The site on this target, a DUF2493 domain-containing protein from a Nitrospiraceae bacterium, poses a mixed chemical problem. It combines a strand with available backbone hydrogen-bonding groups, hydrophobic side chains on that strand and a neighbouring helix, and charges of both signs around the rim. A binder has to cover the greasy parts without leaving polar groups buried and unpaired.

Target sequence: MMWYLVSGSRDFPDESLVRETIRRVVQSTDTLLHGGARGVDTWCAEEAKQCGATVLHRPARWETYGRSAGMQRNTDMLKEVVEQADPYHVFLFWDGQSRGTAHMLLMVRKRKLPHTLILPE

Starting 69-residue minibinder: MIKIKKVKIIDIENASEEFLIEAAKSLIKFFKKYIGLSPKRRTIISGNFEDEDGNKLYIEIEFETEEDE

The predicted pose of the binder on its target:
């Protein structure tokens, strides 16, 4: 039983890469945690549901926190997976530009958490 | 062809050679199984490892898949 936290650029260019990665990795006994953004988050959630896994959605609270809501949600999701899951892994699908995914990457690298970063070619 | 571009290892002072090799093999197996079947891309994979004596190791490996000539 594994928890996967996924994060990625809204405009990540390779949808099939994201979906194939999740399909290969996620089993029905696993949990996938995502932020509900368009693009990577949505693609991962759809594939994990097809695998029969538990899918947890943590939307940003834009009404409450405004521009910082995405970073707050990312911080909260990371705290949740670190505190509640054993084992876990973080997947990052980053276009090299988006700030939200860059923020998550910075946090996981600084804390030396298990992760996979995938960049498009 | 799969190329290893960069390796970062933390806490190597406490790690035996056998522990280092087995940890690195673990990450390479993960890459081959889940990641390395797709077209050319860059991937960084990391993991935490602990041996039977409680020594800990953090490894990051950067992979790049290139087509053979």
């Amino acid at each position: 039983m594994m928890w996967y936290l996924v994060s990625g650029s809204r405009d990540f260019p390779d949808e099939s890469l994201v979906r194939e990665t999740i399909r290969r990795v996620v089993q029905s006994t696993d949990t996938l945690l995502h932020g509900g953004a368009r693009g990577v988050d949505t693609w991962c959630a759809e594939e994990a549901k097809q695998c029969g896994a538990t899918v947890l959605h943590r939307p940003a609270r834009w009404e409450t926190y405004g521009r910082s809501a995405g970073m707050q949600r990312n911080t909260d999701m990371l705290k949740e997976v670190v505190e509640q899951a054993d084992p876990y892994h973080v997947f990052l699908f980053w276009d090299g530009q988006s700030r939200g995914t860059a923020h998550m990457l910075l946090m996981v690298r600084k804390r030396k958490l298990p992760h996979t970063l995938i960049l498009p070619e | 062809m799969i190329k290893i571009k960069k390796v970062k290892i933390i806490d190597i002072e406490n790690a035996s050679e056998e522990f280092l090799i087995e940890a690195a093999k673990s990450l390479i197996k993960f890459f081959k199984k889940y990641i390395g079947l797709s077209p050319k891309r860059r991937t960084i994979i990391s993991g935490n490892f602990e041996d039977e004596d409680g020594n800990k190791l953090y490894i990051e490996i950067e992979f790049e898949t290139e087509e053979d000539e």

The structures and outcomes below all came from structure prediction, and nothing was measured in a binding experiment.

In the starting model, the binder's second strand paired with the target's strand, running Arg42, Ile44 and Ser46 alongside target Leu119, Leu117 and His115. From the binder's helix, Phe30 reached target His89, and Tyr34 lay against target Arg24 and Val25. Binder Ile10 and Tyr58 flanked target Lys112, and binder Glu60 formed a salt bridge with target Arg109. Every swap below was made in the binder.

## Variant 1: helix and second strand

F30H+R41A+R42Y was predicted to be deleterious relative to the starting design. Phe30 had touched target His89, Arg41 had rested on target Leu17, and Arg42 had paired with target Leu119. The variant could not be placed reliably, so there were no new contacts to compare. A more polar ring at position 30 may have suited that patch poorly, but none of the swaps was isolated.

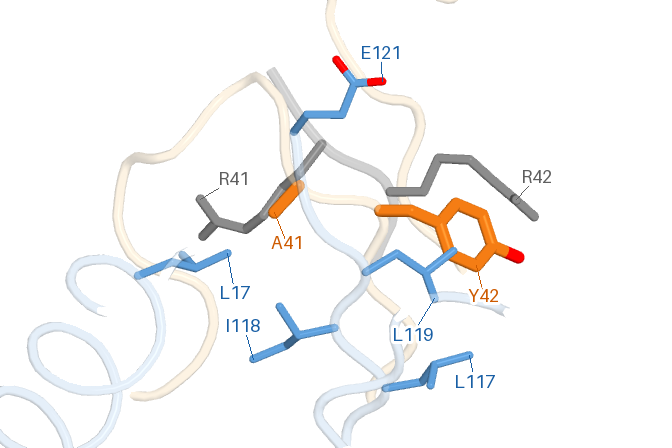
R42Y and R41A near target Leu17, Leu119 and Glu121, with old side chains in gray, new ones in orange and target residues in blue. Throughout, dashed lines are the polar contacts of just the one model drawn; some don't hold up in repeat predictions, and the text doesn't count them.

## Variant 2: positions 39 and 42

Predicted affinity rose with P39H+R42K. Pro39, on the helix, had made no consistent contact, and histidine only brushed target Glu121. Lys42 kept the backbone hydrogen bonding and side-chain contact that arginine had made with target Leu119.

The clearer changes were elsewhere. Binder Phe30 gained target Tyr4, Lys33 gained Val25, and Tyr34 traded Arg24 for Thr21, while binder Ile45 loosened from target Thr116. The benefit may therefore have come from a resettled helix. Both swaps were carried forward in the new best design so far.

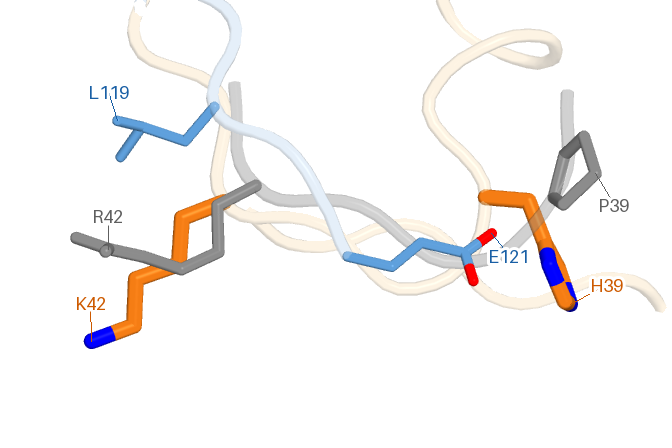
R42K and P39H beside target Leu119 and Glu121.

## Variant 3: second and third strands

With R41Q+I45M+Y58K, predicted affinity fell sharply. In the best design so far, Arg41 formed salt bridges with target Asp14 and Glu121 and touched Leu17 and Leu119. Ile45 was marginal to the interface, and Tyr58 lay against target Lys112. No dependable complex emerged for the variant. Glutamine could not form those salt bridges, and Lys58 would have put a positive charge beside a target lysine, so either could have contributed.

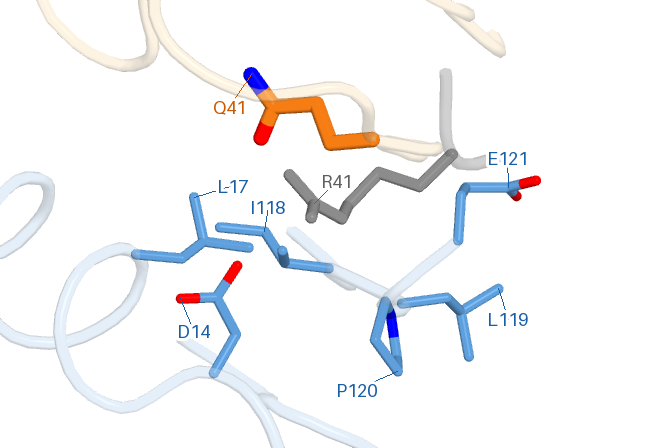
R41Q with target Asp14, Leu17, Leu119 and Glu121.

## Variant 4: beside the target's Lys112 loop

I10V+N48M was predicted to be neutral. Valine on the first strand kept isoleucine's contact with target Lys112. Met48 replaced asparagine's hydrogen bond to the Lys112 backbone with a nonpolar contact, and binder Lys8 was no longer close to the like-charged target Arg109. These positions seemed to allow some latitude, although gains and losses could have cancelled. Neither swap was kept.

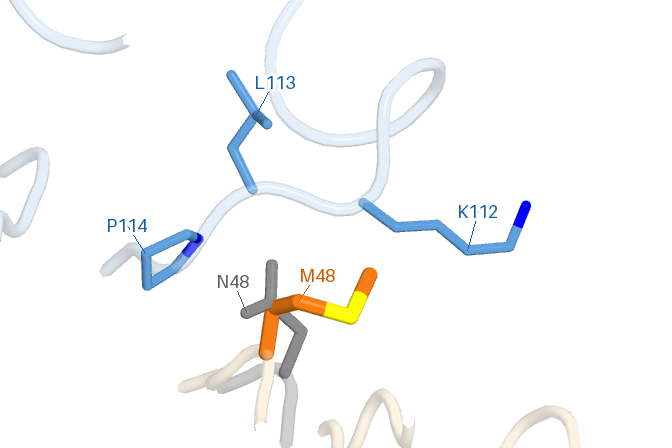
N48M next to target Lys112, Leu113 and Pro114.

## Variant 5: positions 37 and 46

L37M+S46L was predicted to be strongly deleterious, and the binder's placement became uncertain. Leu37 had sat against Glu20, Thr21 and Arg24 on the target's helix. Ser46 had hydrogen bonded to target His115 and the backbone of Leu113. Leucine is much bulkier than serine and may have crowded the paired strands, though an effect of the more flexible Met37 could not be excluded.

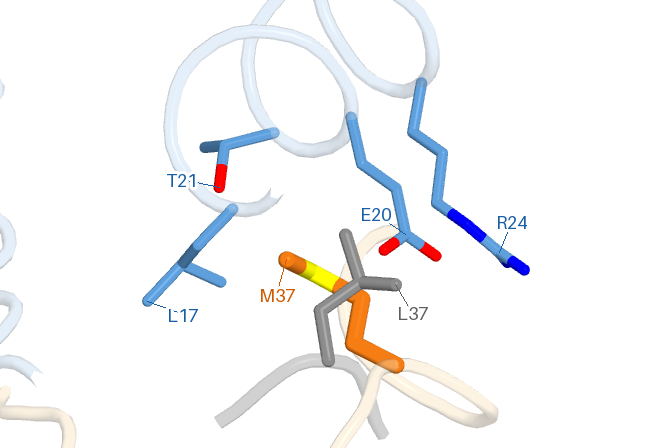
L37M facing target Leu17, Glu20, Thr21 and Arg24.

## Variant 6: positions 33 and 42

K33W+K42I brought a large fall in predicted affinity. Trp33 kept lysine's contact with target Val25 and added contact and a backbone hydrogen bond with Arg24. Ile42, however, lost the pairing with target Leu119 and only grazed Thr116, Leu117 and Ile118.

The binder's strand had slipped by a residue, so that Arg41 now paired with target Leu119 and Thr43 with Leu117. Binder Phe30 also lost target Tyr4, and Tyr34 lost its hydrogen bond to Thr116. The new local contacts apparently did not make up for the changed register.

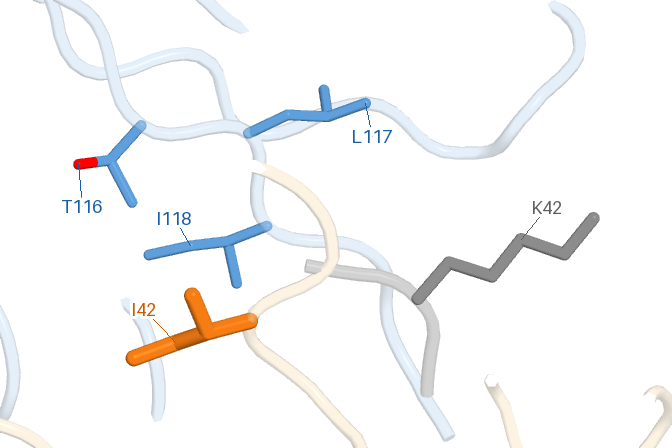
K42I with target Thr116, Leu117 and Ile118, the old binder laid onto the new pose.

## Variant 7: two tyrosines and a glutamate

Predicted affinity fell steeply for Y34F+Y58L+E60I, which yielded no trustworthy pose. Tyr34 had nestled among target Thr21, Val25, Phe91 and Thr116, hydrogen bonding to the last. Phenylalanine lacked the hydroxyl, Leu58 removed the ring beside target Lys112, and Ile60 could not form a salt bridge with Arg109. With all three changed together, the loss could not be pinned on the hydroxyl.

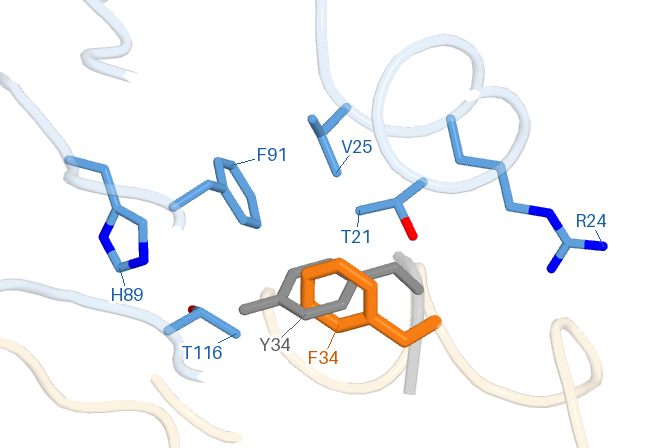
Y34F among target Thr21, Val25, Phe91 and Thr116.

## Variant 8: positions 41, 44 and 58

R41I+I44T+Y58D was predicted to be highly deleterious. Ile41 touched target Leu17 and Ile118 but gave up arginine's salt bridges. Thr44 kept the backbone pairing with target Leu117 while losing the side-chain contact. Asp58 hardly reached target Lys112, despite its opposite charge.

The binder's helix also shifted, gaining hydrogen bonds to target Arg24 and Val25 while Phe30 left Tyr4 and Tyr34 left Thr21. Lost nonpolar contact was a plausible cost.

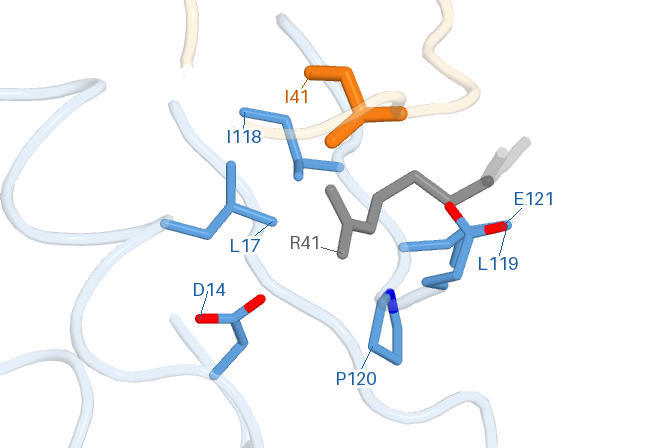
R41I near target Asp14, Leu17, Ile118 and Glu121.

## Variant 9: along the second strand

For R41H+I44Q, predicted affinity again fell a long way. His41 touched target Leu17 and Ile118 without the old salt bridges. Gln44 retained the backbone pairing and hydrogen bonded to target Arg109 and His115, but no longer lay against Leu117. On the helix, binder His39 gained a hydrogen bond to target Ser16, while Tyr34 lost Val25 and Leu37 lost Thr21. As in variant 8, a polar residue at 44 accompanied a large drop, though position 41 had changed both times.

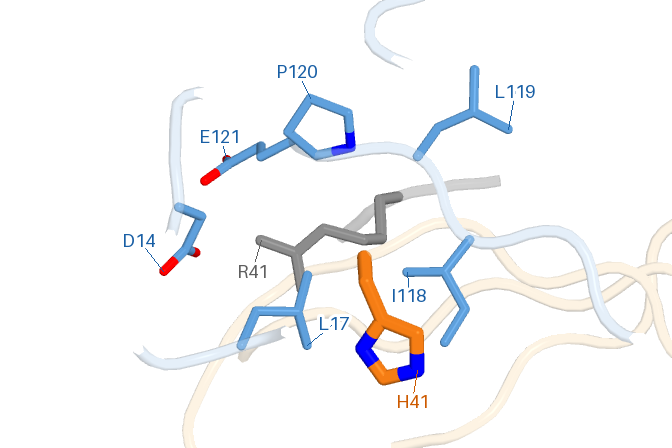
R41H near target Asp14, Leu17, Ile118 and Glu121.

## Variant 10: positions 34, 42 and 58

Y34M+K42M+Y58E was predicted to be severely deleterious, with no reliable docking arrangement. It removed the ring and hydroxyl that met target Phe91 and Thr116, the lysine beside Leu119, and the ring against Lys112. The individual effects could not be separated, but once more an acid at 58 had not rescued a variant.

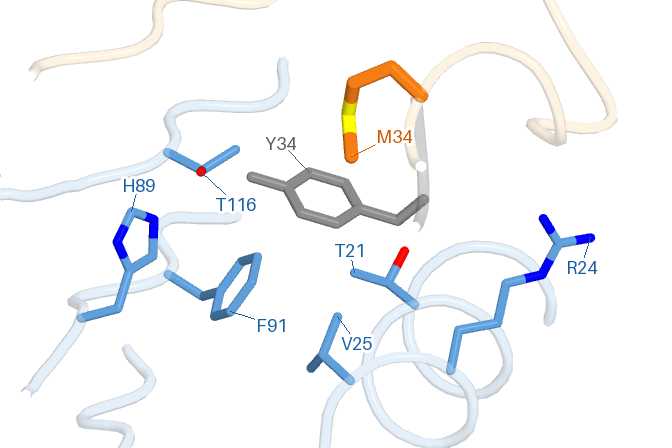
Y34M with target Thr21, Val25, Phe91 and Thr116, the variant laid onto the earlier design's pose.

## Variant 11: positions 10 and 39

Predicted affinity was essentially unchanged by I10E+H39N. Glu10 preserved the contact with target Lys112 and added a salt bridge to it, while Asn39 lost histidine's faint touch on Glu121. Exposed salt bridges often earn little because water already solvates both partners well, which may have applied here. The swaps were not retained.

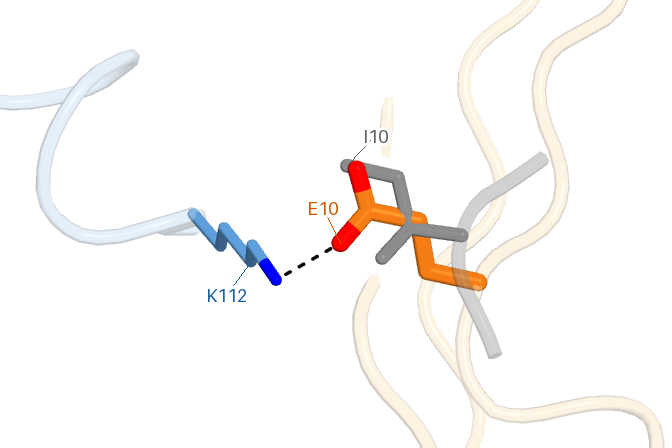
I10E beside target Lys112.

## Variant 12: charges near the target's Arg109

K8E+E60K made predicted affinity fall markedly and left the pose unresolved. Binder Lys8 had been close to target Arg109, so glutamate there might have relieved a repulsion. At position 60, though, lysine replaced the salt-bridge partner of Arg109 with a like charge. Together with variant 7, this suggested that the acid mattered specifically at 60.

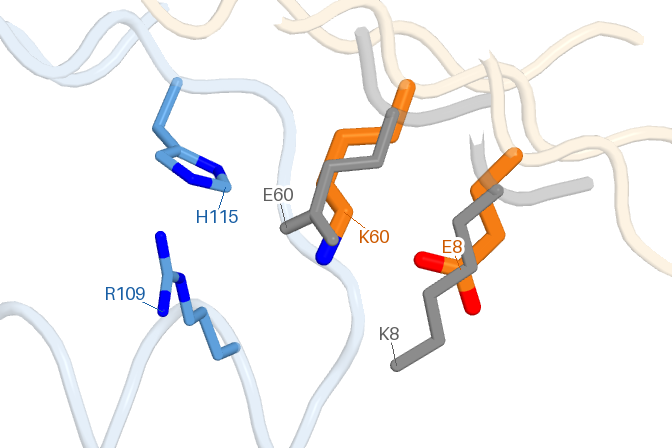
E60K and K8E with target Arg109 and His115.

## Variant 13: positions 34, 37 and 41

Y34E+L37N+R41I was predicted to be deleterious by a wide margin, and no credible complex was obtained. Glu34 would have brought a charge to the largely nonpolar patch around target Val25 and Phe91. Asn37 replaced the leucine against the target's helix, and Ile41 again removed the salt bridges. Making the helix face so polar was a likely contributor.

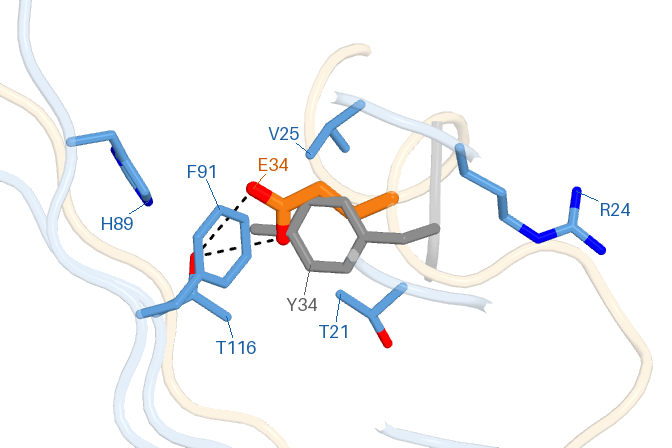
Y34E among target Thr21, Val25, Phe91 and Thr116.

## Variant 14: positions 34, 41 and 46

Y34I+R41A+S46A was predicted to be beneficial. Ile34 made only light contact with the tyrosine's patch, and Ala41 gave up the salt bridges to target Asp14 and Glu121. Ala46 lost serine's side-chain hydrogen bonds but kept the backbone pairing with target His115 and fitted against that residue. Binder Phe30 traded target Tyr4 for Val25, His39 gained Asp14, and Ile45 regained Thr116, while Leu37 lost Arg24.

The contacts did not readily explain the gain, although alanine may have suited a tight space at 46. The result did show that neither Arg41 nor Tyr34 was indispensable in the model, so their removal alone was an incomplete explanation for earlier losses. All three swaps entered the best design so far.

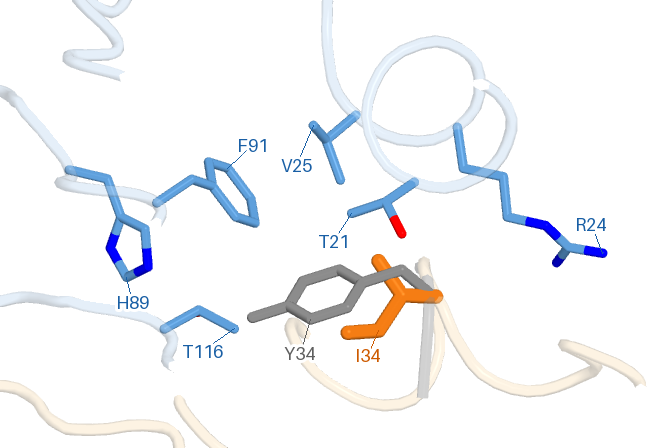
Y34I among target Thr21, Val25, Phe91 and Thr116.

## Variant 15: positions 34, 36 and 44

Predicted affinity rose further with I34Y+G36S+I44V. The restored tyrosine recovered its contacts with target Thr21, Val25, Phe91 and Thr116, including the hydrogen bond. Ser36, like glycine, only skimmed target Arg24. Val44 kept both the backbone pairing and the nonpolar contact with target Leu117.

Binder Phe30 regained target Tyr4, while His39 and Ile45 lost their recent contacts. The refilled patch at 34 was the most visible explanation, though it was not tested alone. This became the best design so far.

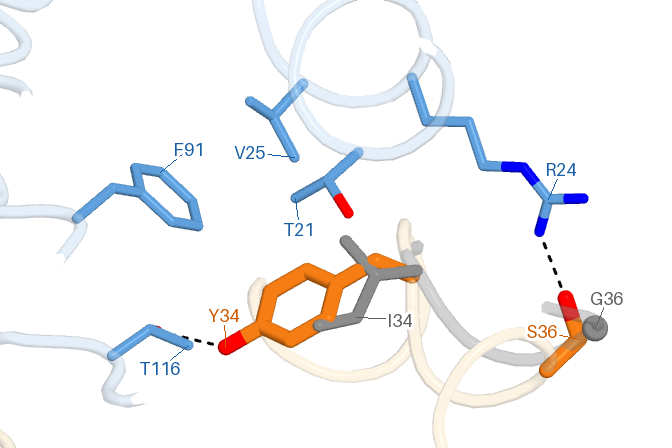
I34Y and G36S with target Thr21, Arg24, Val25, Phe91 and Thr116.

## Variant 16: positions 10, 37 and 58

I10L+L37F+Y58F was predicted to be deleterious. Leu10 made weaker contact with target Lys112 than isoleucine had, while Phe58 stayed against it and binder Asp11 gained a salt bridge to it. Neither leucine nor phenylalanine at 37 touched the target consistently. These small changes offered no clear cause, and the swaps were dropped.

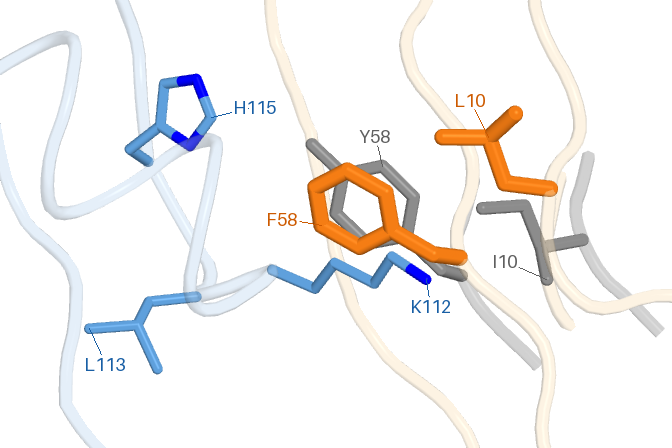
Y58F and I10L near target Lys112, Leu113 and His115.

## What the predictions favor

Variant 15 was the overall best, with a confidently modelled interface and predicted affinity far above that of the start. It carried G36S+P39H+R41A+R42K+I44V+S46A.

Final sequence: MIKIKKVKIIDIENASEEFLIEAAKSLIKFFKKYISLSHKAKTVIAGNFEDEDGNKLYIEIEFETEEDE

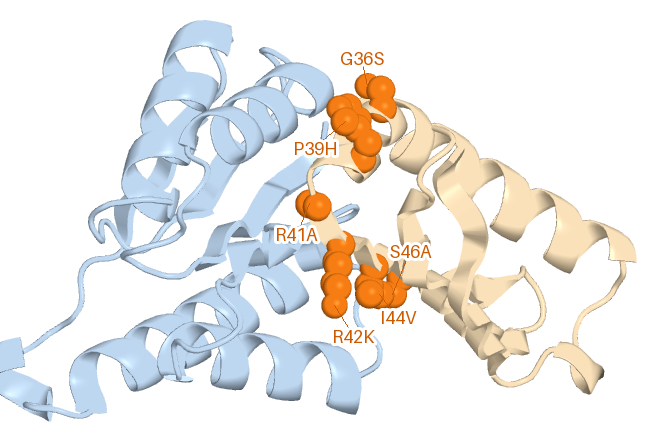
The whole final complex, with the target in pale blue, the binder in pale orange and side chains that differ from the start as orange spheres.

Most of these preferences were inferred from combined swaps. The predictions favored a binder strand held in register, with positions 42, 44 and 46 paired to target Leu119, Leu117 and His115. That meant lysine at 42, a branched hydrophobic residue at 44 and a small one at 46. Alanine sufficed at 41.

On the binder's helix, they favored Phe30 against target Tyr4, Val25, His89 and Phe91, and Tyr34 filling the adjoining patch and hydrogen bonding to Thr116. At the basic rim, they favored Tyr58 against target Lys112 and Glu60 opposite Arg109, with more freedom at binder positions 10, 39 and 48.

The changes to avoid, going by the predictions, were bulk at 46, polar side chains at 44, charge at 34 or 58, loss of the acid at 60, and anything that shifted the strand register. Extra hydrogen bonds or salt bridges around the edge were no dependable substitute for that fit.